# Designing a minibinder for the HigA antidote protein

An aspartate sitting directly beside a phenylalanine marks this site on the HigA family addiction module antidote protein, placing a negative charge at the edge of a hydrophobic patch. Facing it is a helical minibinder of 93 residues. All structures and binding effects here are computed, and none was measured.

Target sequence: MAKLLDEIHPGEILIEDFLRPMGISARRLASDIDVSPSRISEIIHGHRPITADTALRLGLFFGMEPRFWLNLQAEYDMRMAERQARDKIAPRIRSLEGRGQDVRRRSSLHPRNS

Starting binder: SSLLEEFVIEKIKTLSEEEKEEIKEAAEKIAEIKFSNLDDLRIVVKRLEAKIGGNEAIRVVMQGIYVKFAEVLDSKEKREEAAELIKELIENN

Each mutant makes one substitution in the incumbent, the best binder so far, and is compared with it.

## Helices 3 and 4

Binder L38, in helix 3, rests against target N71, L72 and E75, with a backbone hydrogen bond to E75. What is the predicted verdict on L38P? Detrimental. Proline keeps the L72 and E75 contacts but loses N71, and both it and binder D39 lose their hydrogen bonds to E75. Its lack of a backbone NH is a likely cause.

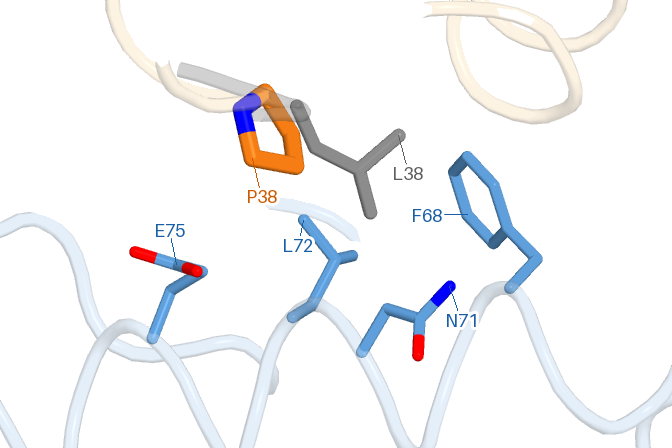
L38P, with the old side chain gray, the new one orange, and target F68, N71, L72 and E75 blue. The close-ups each come from a single predicted structure, whose polar contacts are dashed; a bond that most other predictions lack is treated as absent in the text.

Binder Y66, in helix 4, lies against target F68. Is Y66G a gain, a loss or neutral for predicted binding? A large loss. The binder can no longer be placed reliably, probably because glycine removes the aromatic contact and loosens the helix.

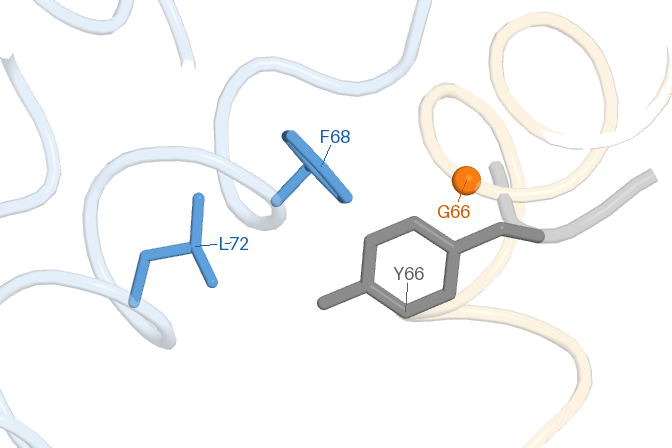
Y66G laid onto the incumbent's pose, beside target F68 and L72.

Binder K46, in helix 3, only grazes target D17. Does predicted binding survive K46Y intact? No, it weakens. Tyrosine reaches target M1, which apparently does not make up for removing a positive charge near D17.

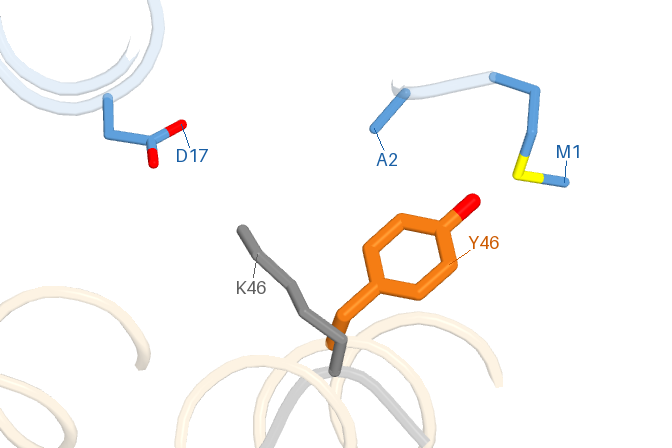
K46Y with target M1, A2 and D17.

Binder L38 spans target N71, L72 and E75. Does L38V improve predicted binding? No, it makes it worse, and the binding arrangement becomes uncertain. Valine may be too short to cover the same surface.

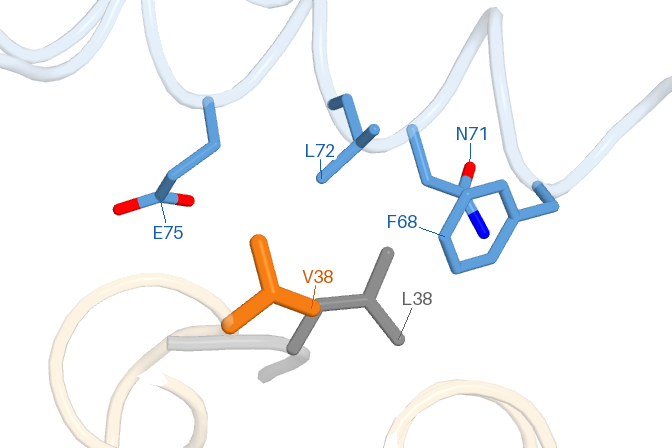
L38V with target F68, N71, L72 and E75.

## The start of helix 1

Binder L4 touches target F18 and shares a backbone-to-backbone hydrogen bond with target F62. Does L4G strengthen or weaken the modelled complex? It weakens it greatly, leaving no dependable placement. Lost hydrophobic contact and added flexibility could both contribute.

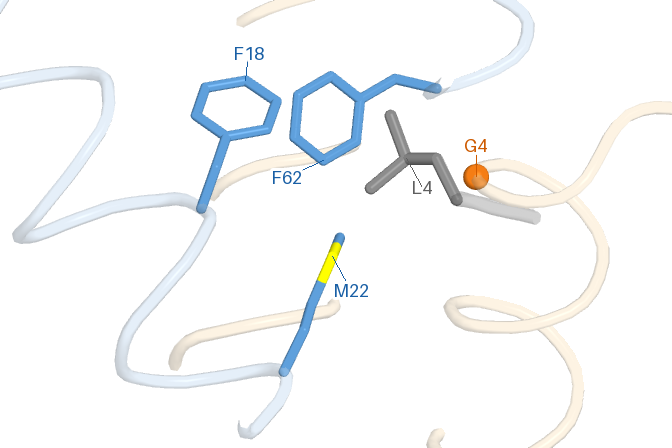
L4G with target F18, M22 and F62.

L4A trims the same leucine, next to target F18, to a methyl group. Gain, loss or no change in predicted binding? A large loss, again without a settled arrangement. Since alanine suits helices, the missing leucine bulk is the likelier explanation for both mutants.

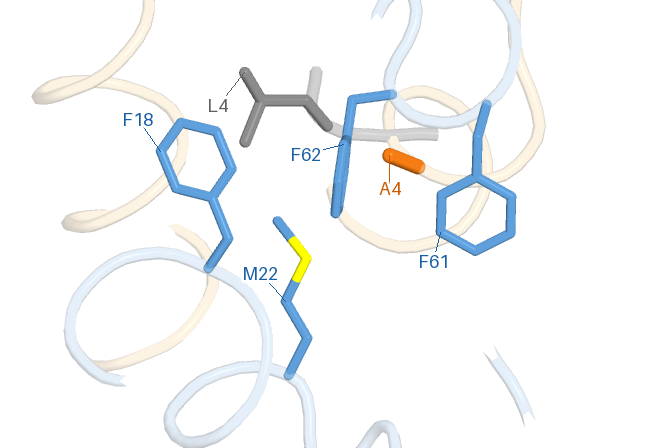
L4A with target F18, M22, F61 and F62.

## Around the target's acidic residues

K46Q puts a neutral amide where the binder's lysine brushes target D17. What is the computed verdict? Strongly detrimental, with no clear binding geometry. Polarity alone seems unable to replace the charge.

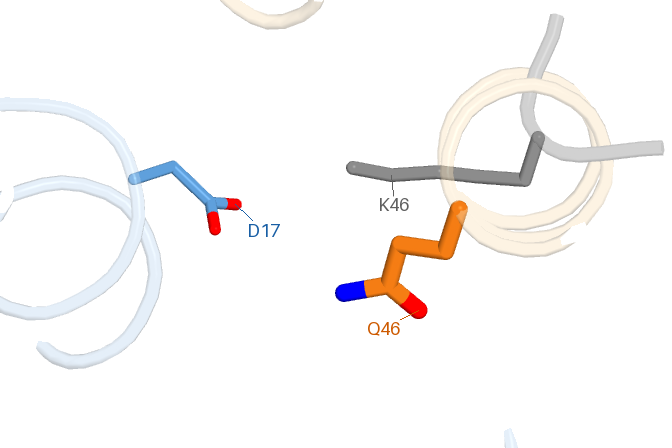
K46Q with target D17.

Binder E71, in helix 4, contacts target E65. Does E71Y count as a gain, a loss or neutral for modelled binding? A large loss, and the binder's position becomes uncertain. The contacts do not explain this, since removing one of two neighboring acids might have been expected to help.

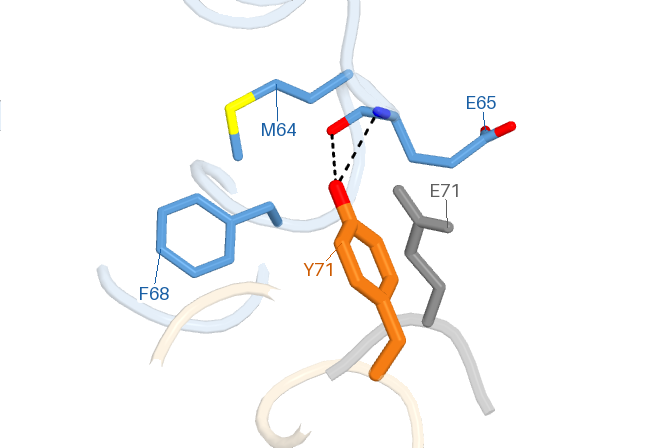
E71Y with target M64, E65 and F68.

Binder R42, in helix 3, lies along target I13 and forms a salt bridge with D17. Is binding expected to survive R42H intact? No, it weakens, and no reliable complex emerges. Histidine, shorter and mostly uncharged, probably cannot keep the bridge.

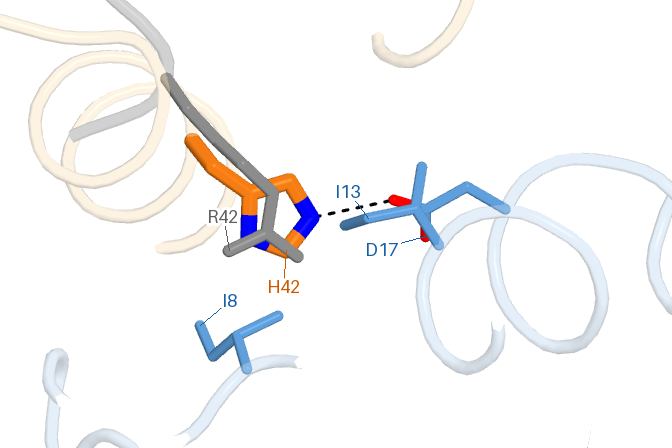
R42H with target I8, I13 and D17.

Binder N37, in the loop before helix 3, touches target E75. Does N37R improve predicted binding? No, it is roughly neutral, so the incumbent stays. Arginine only skims E75, while binder E71 comes close to the like charge of target E65. The added positive charge apparently finds no firm partner.

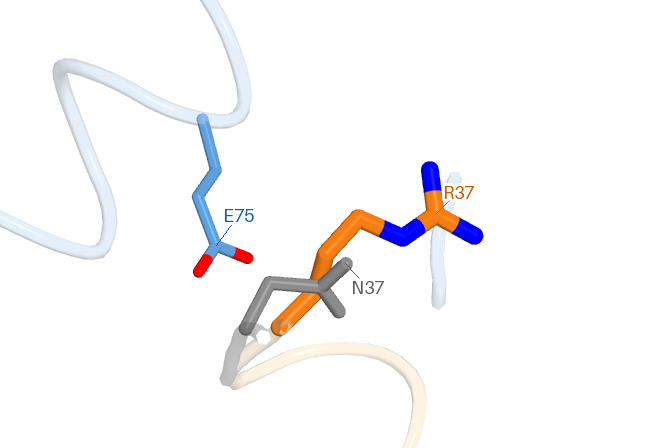
N37R with target E75.

K46L makes the binder position skirting target D17 hydrophobic. Does it strengthen or weaken the predicted complex? It weakens it sharply, leaving the binding mode unresolved. All three replacements of K46 remove its charge and fare worse, suggesting that the charge matters despite little direct contact.

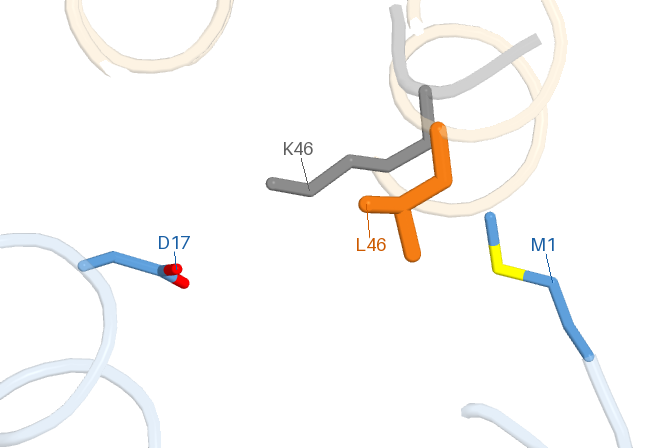
K46L with target M1 and D17.

Binder Q63, in helix 4, sits against target D17 and F18. Gain, loss or no change from Q63W? A large predicted loss, with no trustworthy placement. Tryptophan is probably too bulky for this spot.

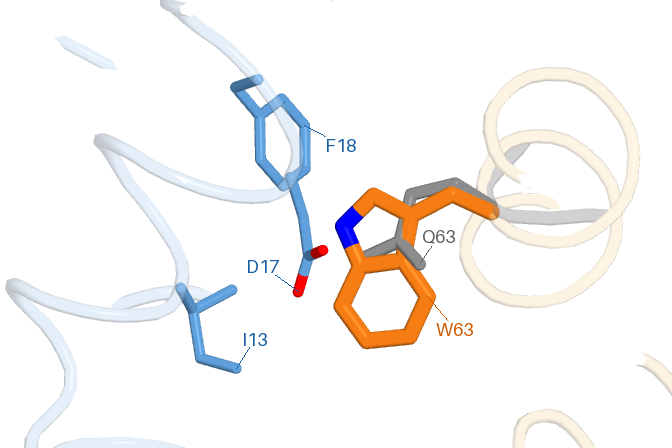
Q63W with target I13, D17 and F18.

## The edges of the interface

Binder L3, in helix 1, nestles against target M22 and F61. What is the predicted verdict on L3F? Neutral, and it is not kept. Phenylalanine meets target I24 instead, binder F7 loses target P21, and binder D39 loses its hydrogen bond to target E75. These changes may roughly cancel.

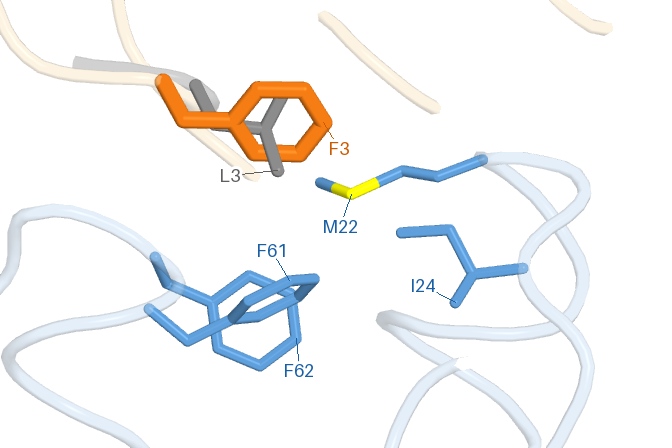
L3F with target M22, I24, F61 and F62.

Binder I43, in helix 3, has no consistent contact with the target. Is I43R a gain, a loss or neutral for predicted binding? A gain, and this mutant becomes the incumbent. Arginine reaches target L5, plausibly thanks to its length. Its charge may also suit the acidic surroundings, although no salt bridge appears.

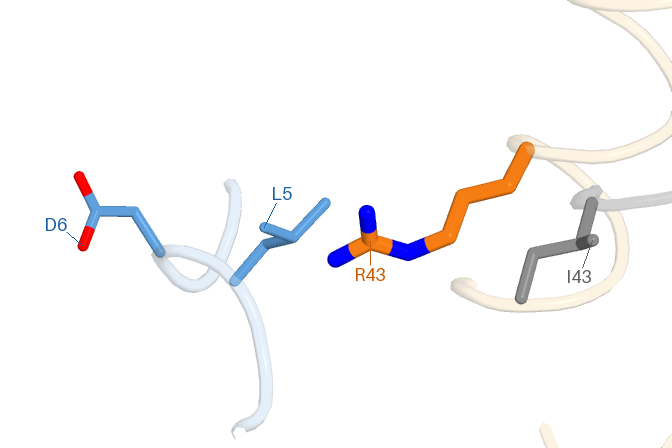
I43R with target L5 and D6.

## The hydrophobic patch

Y66M replaces the binder ring lying against target F68 with a flexible chain. Does modelled binding survive intact? No, it weakens. Methionine still touches F68, but binder R43 loses target L5, and binder D39 comes near the like charge of target E75. The tyrosine may help set the binder's orientation.

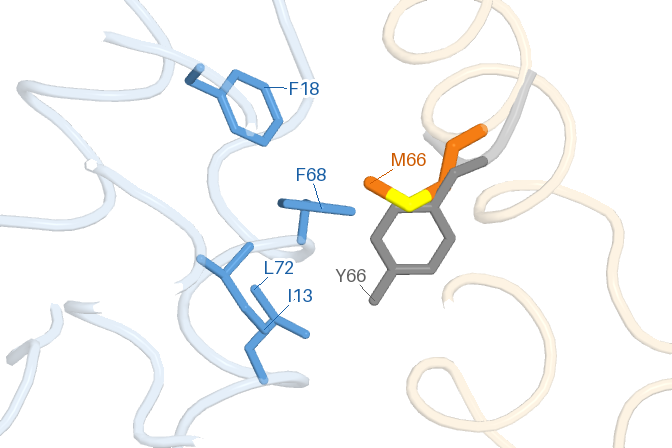
Y66M with target I13, F18, F68 and L72.

Y66F removes only the hydroxyl from that same tyrosine beside target F68. Does it improve predicted binding? No, it makes it much worse, and the binder finds no definite position. The hydroxyl appears to matter, but the contacts explain neither its role nor why methionine does less harm.

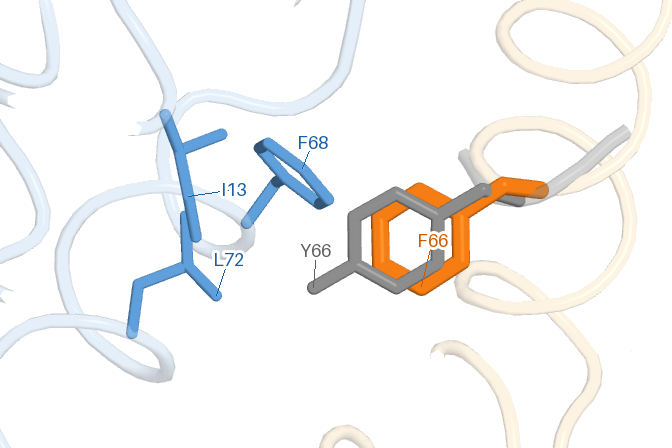
Y66F with target I13, F68 and L72.

Q63T shortens the binder side chain that meets target D17 and F18. Does it strengthen or weaken the computed complex? It strengthens it greatly, and joins I43R in the incumbent. Threonine keeps both contacts and adds a hydrogen bond to the backbone of D17. Binder V60 now reaches target M22, while binder R43 and E71 lose target L5 and E65, respectively. A small polar side chain probably lets helix 4 settle closer, which also fits the tryptophan result.

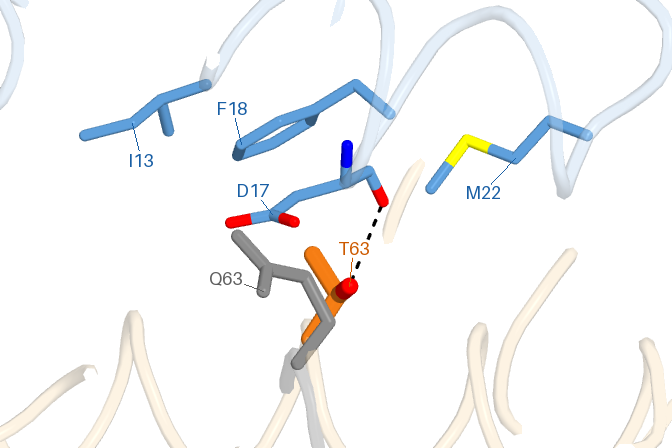
Q63T with target I13, D17, F18 and M22.

Binder A70, in helix 4, touches target F68. Gain, loss or no change in predicted binding from A70L? A large loss. Leucine still meets F68, but binder L4 loses its packing with target F62, and binder L38 loses target N71. Binder D39 gains target I8 but gives up its hydrogen bond to E75. The extra bulk seems to push the binder out of position.

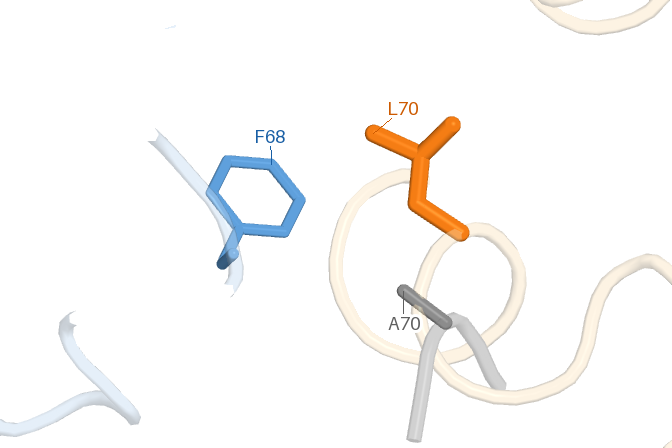
A70L with target F68.

Binder F7, in helix 1, leans on target M22. What is the modelled verdict on F7K? Neutral, so the incumbent stays. Lysine also contacts M22, presumably through the hydrocarbon part of its side chain.

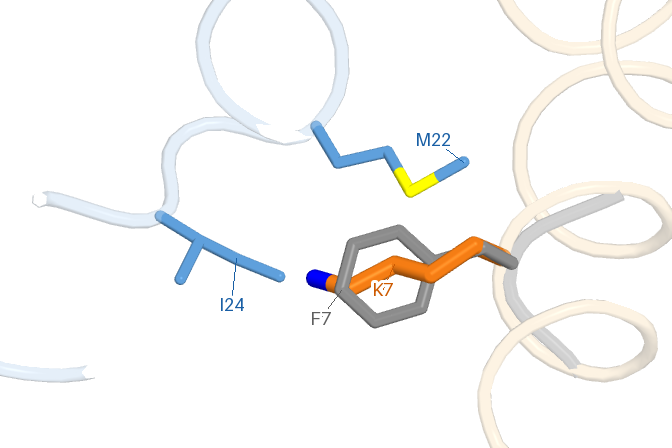
F7K with target M22 and I24.

## The whole interface

The best design carries I43R and Q63T. It is predicted to bind far better than the starting binder, and its interface is modelled with confidence.

Final binder: SSLLEEFVIEKIKTLSEEEKEEIKEAAEKIAEIKFSNLDDLRRVVKRLEAKIGGNEAIRVVMTGIYVKFAEVLDSKEKREEAAELIKELIENN

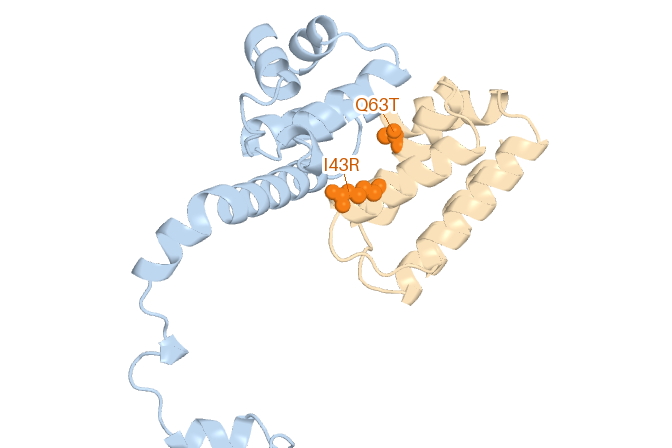
The final complex, with the target pale blue, the binder pale orange, and the I43R and Q63T side chains as orange spheres.

Around target D17, the predictions favor positive charge and a compact hydrogen-bond donor. Binder R42 and K46 both form salt bridges with D17 in the final model, T63 bonds to its backbone, and R59 pairs with neighboring target E16. Arginine is also favored over isoleucine at binder position 43, although its contact with target L5 does not persist.

On the hydrophobic patch, they favor leucine at binder position 4, which ends up against target F62, and tyrosine at 66 with a small alanine at 70 against target F68. Binder V67, never varied, spans target F18, M64 and F68. Near target E75, they favor leucine at binder position 38, with its backbone free to hydrogen-bond, while binder D39 pairs with target R79.

Binder positions 3, 7 and 37 each tolerate the one substitution tried. The predictions argue against shortening L4 or L38, removing the charge at 42 or 46, replacing Y66, placing tyrosine at 71, or adding bulk at 63 or 70.